# Fitting a minibinder to a Ycf48-like protein

A phenylalanine in one loop of the target meets side chains from two binder helices, making it the landmark of this site. The target is a photosynthesis system II assembly factor Ycf48/Hcf136-like domain-containing protein from the Chryseobacterium group.

Target sequence: MSQIIKFKENYIRICSTNSSHLLQSTDRGKSWELLFDGTFMMNSIMKIACDDKIILLDSNKGYFISKSGMFWIKYVDLEQIEDLADEN

Starting 91-residue minibinder: DLILRNLNPNILGKSSNPKIRKYMKMYNKEMEKVKGKKDLSDKEINYLELLQAMMAVEYLDDAYAMDPDSKVIQSVRKLYKKFYRKIKAEQ

Predicted structure:
Amino acid sequence: MSQIIKFKENYIRICSTNSSHLLQSTDRGKSWELLFDGTFMMNSIMKIACDDKIILLDSNKGYFISKSGMFWIKYVDLEQIEDLADEN
Amino acid sequence: DLILRNLNPNILGKSSNPKIRKYMKMYNKEMEKVKGKKDLSDKEINYLELLQAMMAVEYLDDAYAMDPDSKVIQSVRKLYKKFYRKIKAEQ
Repeated sequence: MSQIIKFKENYIRICSTNSSHLLQSTDRGKSWELLFDGTFMMNSIMKIACDDKIILLDSNKGYFISKSGMFWIKYVDLEQIEDLADEN
Repeated sequence: DLILRNLNPNILGKSSNPKIRKYMKMYNKEMEKVKGKKDLSDKEINYLELLQAMMAVEYLDDAYAMDPDSKVIQSVRKLYKKFYRKIKAEQ
């Protein structure tokens, strides 16, 4: 897991000045826009990972998954989480 | 910033908008069904994201009605409606 990922041709990263934010780049890192503000769902996003279908987010409130980066679902299945984490 | 922050289910669930409250009930019911499952299917994830998108679009429509000249609300509303249409088409 890392601070930046590539998901479906876009880059997604944890904002360096606000760990509750995810930023997205659609131009290979040239510019970044706010994708998700997680302040009321989780205060601190610590690490992210993905495969070709799903994004995994590790936070102070546990693990979340998303197919979009815009909407997040709280997730507790350790087996799936271990698989994504091990790809680092 | 603030507008995206309020698209959280914990905040949307406090809305007085009857459509948002309906979608929140459906969302909570589905979340209880999938609680503790080993793997969520693609359909389960899509449906949960669709319900969140439906609540988000209703919230942004309300925000737009209250401040139609806000460029931030206009921009976020357009983005979320586009995403909603995409996810609905994948149903």

That landmark is target Phe71. Elsewhere, the binder's N-terminal region covers target Phe40 and Met41, and a binder loop runs beside target Tyr75 and Asp77. All structures and binding changes here are computed, not measured. Each candidate is compared with the parent sequence, the best design so far, and its swaps are carried forward only where stated.

## N8F

Binder Asn8, in a loop, hydrogen-bonds to the backbone of target Phe40 and rests against Phe40 and Met41. With phenylalanine here, computed binding goes down sharply. No reliable pose emerges, but a ring cannot make the amide's hydrogen bonds and may be too bulky.

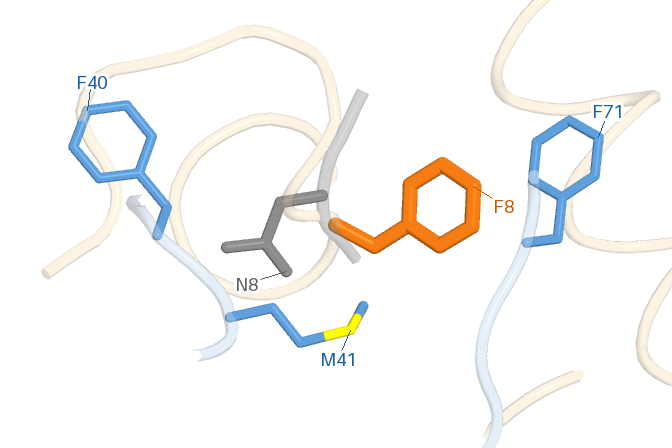
N8F overlaid on the parent's pose, with the old side chain gray, the new one orange, and target Phe40, Met41 and Phe71 blue. Only one of the repeated predictions is pictured each time, with dashes for its possible hydrogen bonds; the text follows the consensus of the predictions, so the two can differ.

## M31I

Met31, in the binder's third helix, lies against target Ile73. Isoleucine is expected to hurt. Its contacts are uncertain, though a shorter, branched side chain may fail to reach where flexible methionine does.

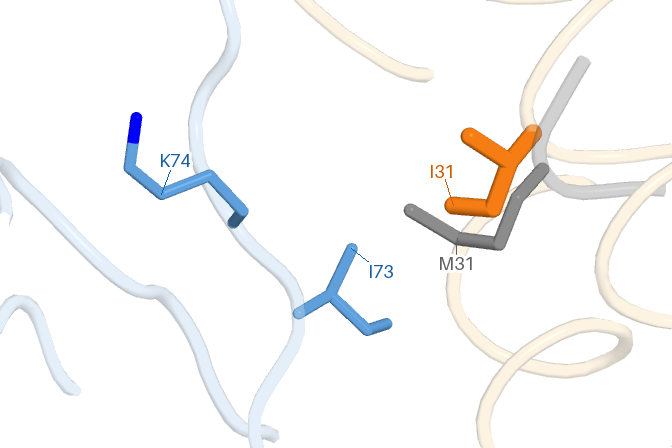
M31I beside target Ile73 and Lys74.

## L40A

The binder's loop residue Leu40 leans on target Tyr75. The alanine candidate is expected to be a much weaker binder. The complex cannot be modelled with confidence; trimming the leucine probably removes hydrophobic cover from the tyrosine ring.

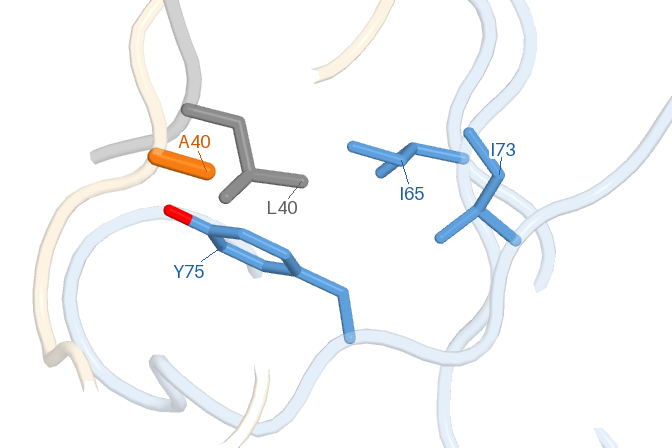
L40A with target Ile65, Ile73 and Tyr75.

## D39S

Binder Asp39 hydrogen-bonds through its backbone to target Asp77, bringing two negative charges close together. Serine scores above the parent sequence and is carried forward. Ser39 makes backbone hydrogen bonds to target Tyr75 and Asp77 and touches Gln80. Relief of charge repulsion likely lets this loop settle against the target.

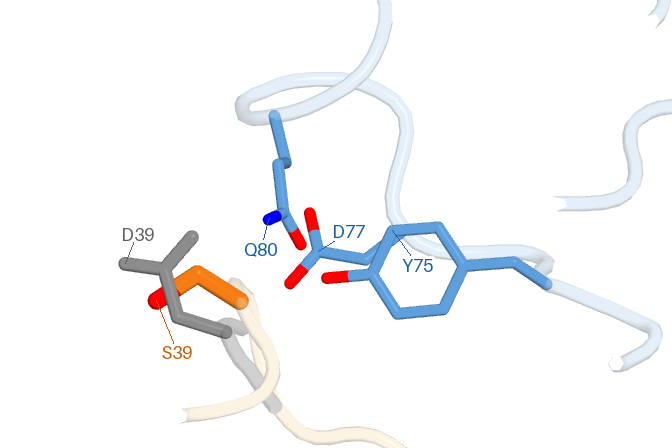
D39S near target Tyr75, Asp77 and Gln80.

## E49K

Glu49, in the binder's fourth helix, contacts target Ser66, Lys67 and Phe71, and hydrogen-bonds to Ser68 and the Lys67 backbone. Reversing its charge is expected to hurt badly. The resulting pose is uncertain, but lysine's side chain cannot accept hydrogen bonds and would probably repel target Lys67.

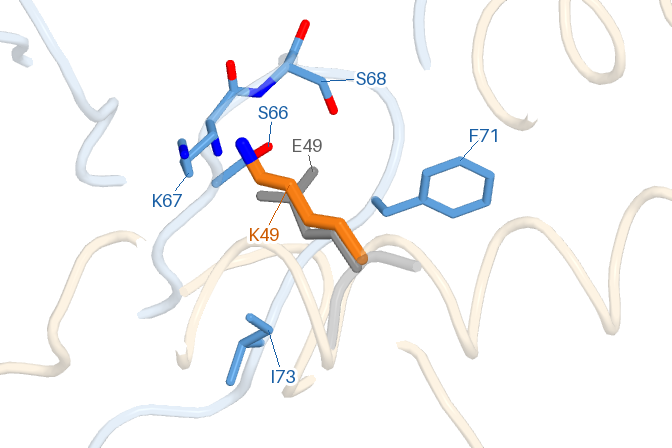
E49K overlaid on the parent's pose, with target Ser66, Lys67, Ser68, Phe71 and Ile73.

## D1K

Asp1, at the binder's tip, only grazes target His21, Leu34 and Asp37. With lysine, computed binding is essentially unchanged. Lys1 still brushes Leu34 and Asp37, while binder Ser39 loses touch with target Gln80. This end seems too loosely engaged for its charge to matter.

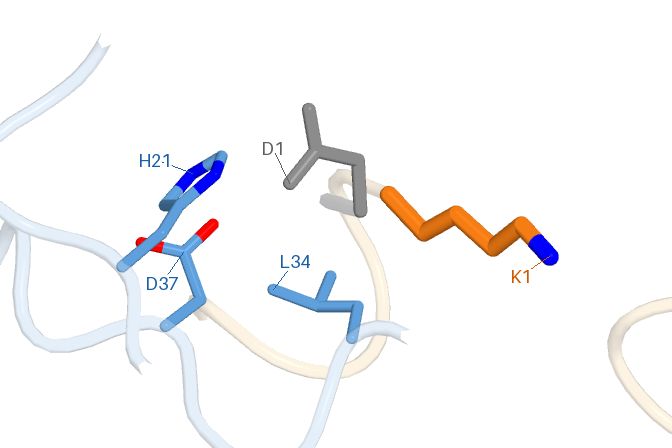
D1K near target His21, Leu34 and Asp37.

## N8F with Ser39 in place

In the current parent sequence, binder Asn8 still contacts target Phe40 and Met41 and bonds to the Phe40 backbone. Phenylalanine again scores far below the parent, with no trustworthy pose. Improving another loop apparently cannot compensate for a poor fit here.

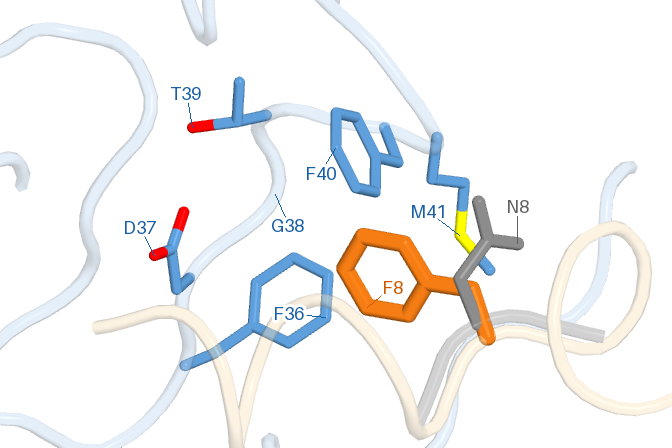
N8F with target Phe36, Asp37, Gly38, Thr39, Phe40 and Met41.

## K37E

The binder's loop residue Lys37 makes only glancing contact with target Tyr75 and Asp77. Glutamate scores about level with the parent sequence. Glu37 gains a backbone hydrogen bond to Tyr75, while binder Lys38 stops resting against Asp77, so the changes may cancel.

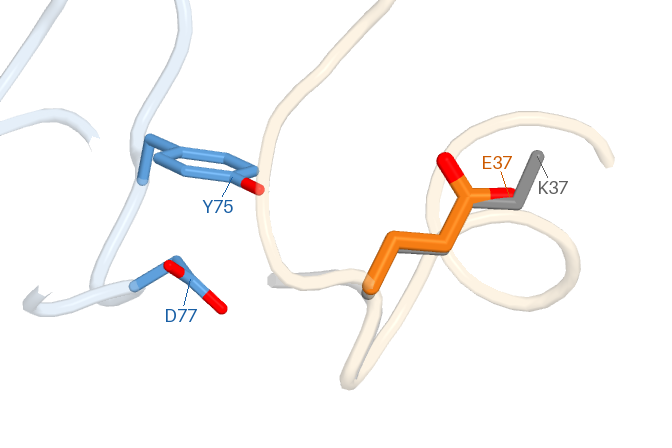
K37E beside target Tyr75 and Asp77.

## A53Y

Ala53, in the binder's fourth helix, sits against target Phe71. With tyrosine, computed binding goes down. Tyr53 still touches Phe71, but binder Glu49 loses its contact with that ring and its hydrogen bond to target Ser68, and binder Arg5 leaves target Thr39. The larger side chain probably crowds the interface, outweighing new hydrogen bonds from binder Asn10 and Asn46.

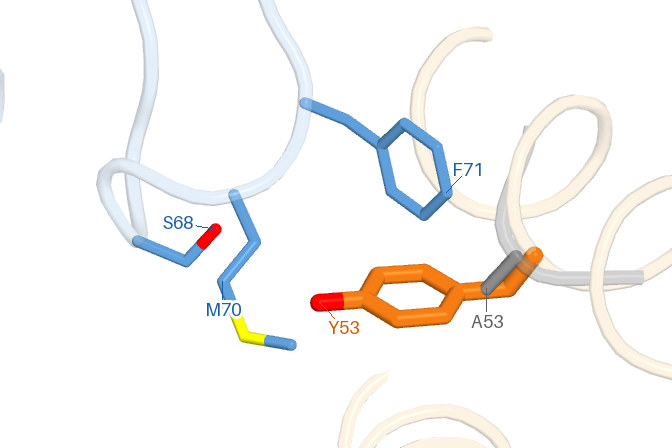
A53Y with target Ser68, Met70 and Phe71.

## Y27I

Tyr27, in the binder's third helix, scarcely reaches target Trp72 and Ile73. The isoleucine candidate is expected to be a far weaker binder, and its placement is unresolved. Such faint contacts do not explain the loss; the tyrosine may support the binder's own fold.

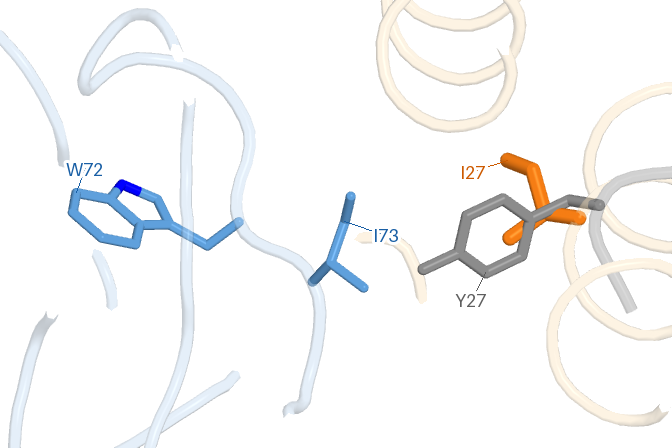
Y27I near target Trp72 and Ile73.

## K38M

Binder Lys38 lies against target Asp77 and Glu79, and its backbone hydrogen-bonds to Tyr75 and Asp77. Methionine sends computed binding steeply down. There is no dependable structure to inspect, but methionine is similar in length and uncharged, suggesting that positive charge suits this acidic patch.

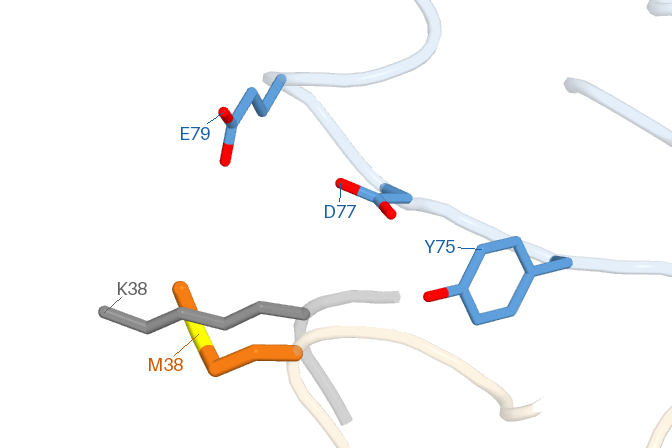
K38M with target Tyr75, Asp77 and Glu79.

## G36N/S39H

In the same binder loop, Gly36 skims target Asp77, while Ser39 touches Gln80 and bonds through its backbone to Tyr75 and Asp77. Together, the swaps leave computed binding about the same. Asn36 has no lasting target contact, His39 keeps serine's contacts, and binder Leu40 adds a backbone hydrogen bond to Tyr75. Position 39 may tolerate different uncharged side chains because its backbone does the bonding, though neither swap is tested alone.

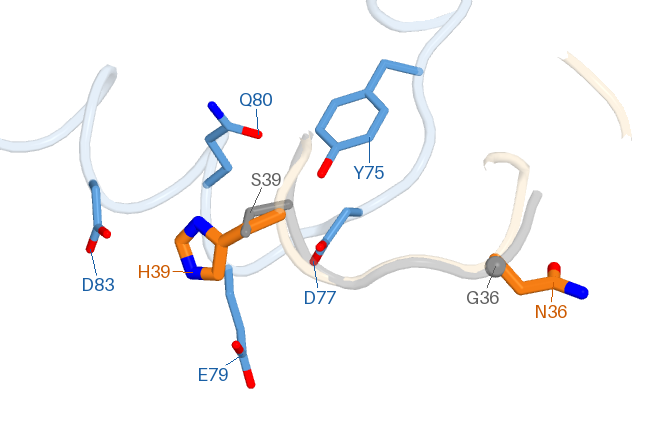
G36N/S39H with target Tyr75, Asp77, Glu79, Gln80 and Asp83.

## Q52E

Gln52, in the binder's fourth helix, rests on target Phe71 and hydrogen-bonds to the Trp72 backbone. Glutamate scores far below the parent sequence and yields no reliable pose. Despite its similar shape, it cannot donate a side-chain hydrogen bond, and burying its charge beside an aromatic ring is probably costly.

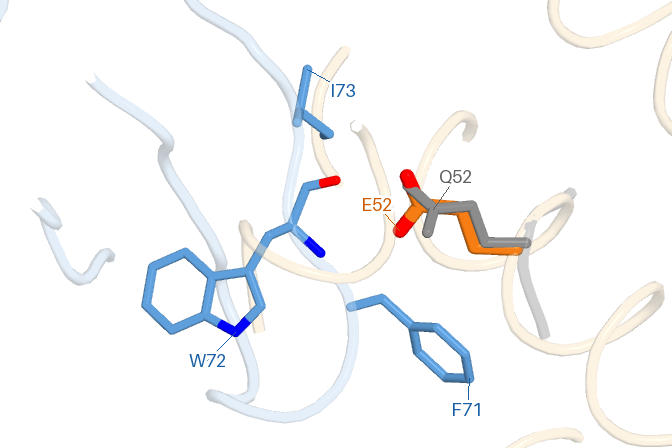
Q52E overlaid on the parent's pose, with target Phe71, Trp72 and Ile73.

## N10P

Asn10, near the start of the binder's second helix, lightly brushes target Phe40. Proline is expected to help greatly and joins the parent sequence. Pro10 itself only grazes Phe40 and Met41, but binder Asn8 now touches target Gly38 and bonds to the Asp37 backbone. Binder Lys38 trades its packing against target Asp77 for a backbone hydrogen bond with Glu79. Proline often suits a helix's first turn, and its rigidity may hold the neighbouring loop in position.

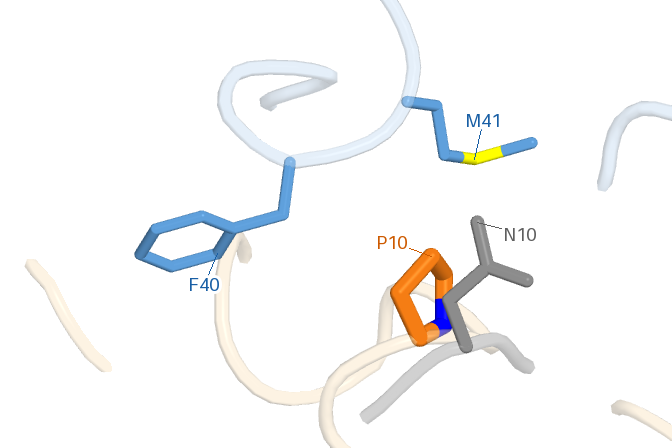
N10P beside target Phe40 and Met41.

## L2S/F83A

Binder Leu2 has no persistent target contact, whereas Phe83, in the fifth helix, meets target Ser68, Met70 and Phe71. With both swaps, computed binding goes up, and both are kept. Ser2 hydrogen-bonds to target Asp37, Ala83 still touches Met70, and binder Ile87 reaches Phe71, although binder Asn8 loses its contacts with target Gly38 and Phe40. The new hydrogen bond, a closer helix fit, or both could account for the gain.

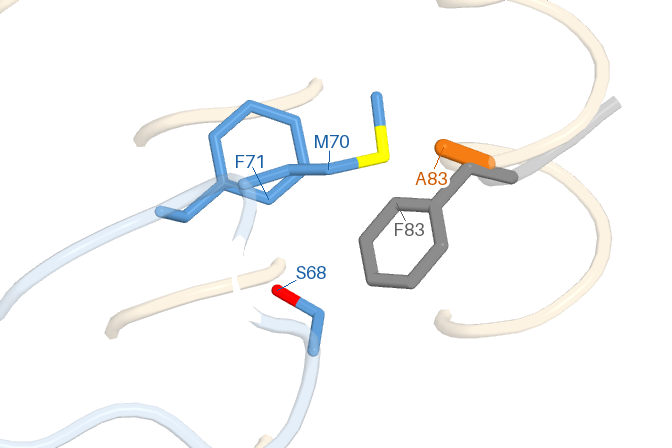
F83A with target Ser68, Met70 and Phe71.

## L40K/A83I

Binder Leu40 covers target Tyr75 and makes a backbone hydrogen bond to Gln80, while binder Ala83 touches target Met70. This pair of swaps is expected to hurt severely, and the binder cannot be placed with confidence. Losing leucine is a plausible cause, given L40A, but a branched side chain at position 83 may also contribute.

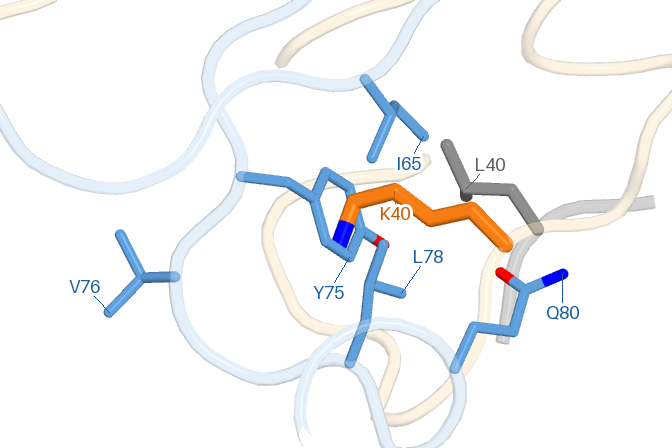
L40K overlaid on the parent's pose, with target Ile65, Tyr75, Val76, Leu78 and Gln80.

## What this target wants from a binder

The best design carries L2S/N10P/D39S/F83A. Its interface is confidently predicted, and it is expected to be a much stronger binder than the starting design.

Its sequence: DSILRNLNPPILGKSSNPKIRKYMKMYNKEMEKVKGKKSLSDKEINYLELLQAMMAVEYLDDAYAMDPDSKVIQSVRKLYKKAYRKIKAEQ

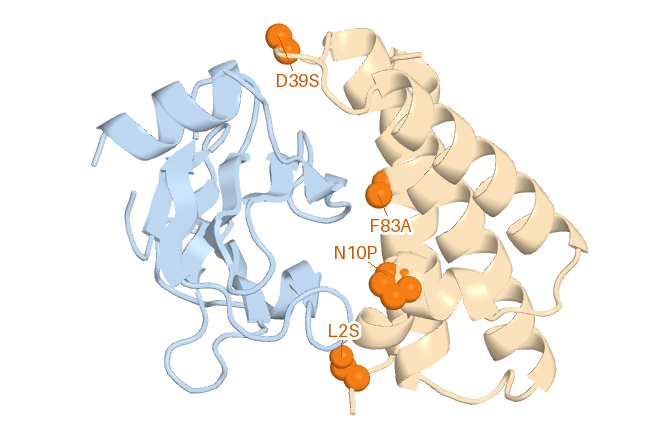
The whole final complex, with the target pale blue, the binder pale orange, and side chains that differ from the start as orange spheres.

Around target Phe71, the predictions favor binder Glu49 as a hydrogen-bond acceptor, a neutral amide at Gln52 and a small side chain at Ala53. Along target Ile73 and Tyr75, they favor hydrophobic cover from binder Met31 and Leu40. Beside target Asp77, they prefer lysine at binder position 38 and an uncharged residue at 39.

Near target Phe40 and Met41, the preferred binder residues are a compact, polar Asn8 and a rigid Pro10. Binder Ser2 and Ala83 are supported only as a pair, and Tyr27 is worth keeping despite its slight contact.

The predictions discourage bulky rings at binder positions 8 and 53, negative charge at 39 and 52, positive charge at 49, and shortening the hydrophobic side chains at 31 and 40.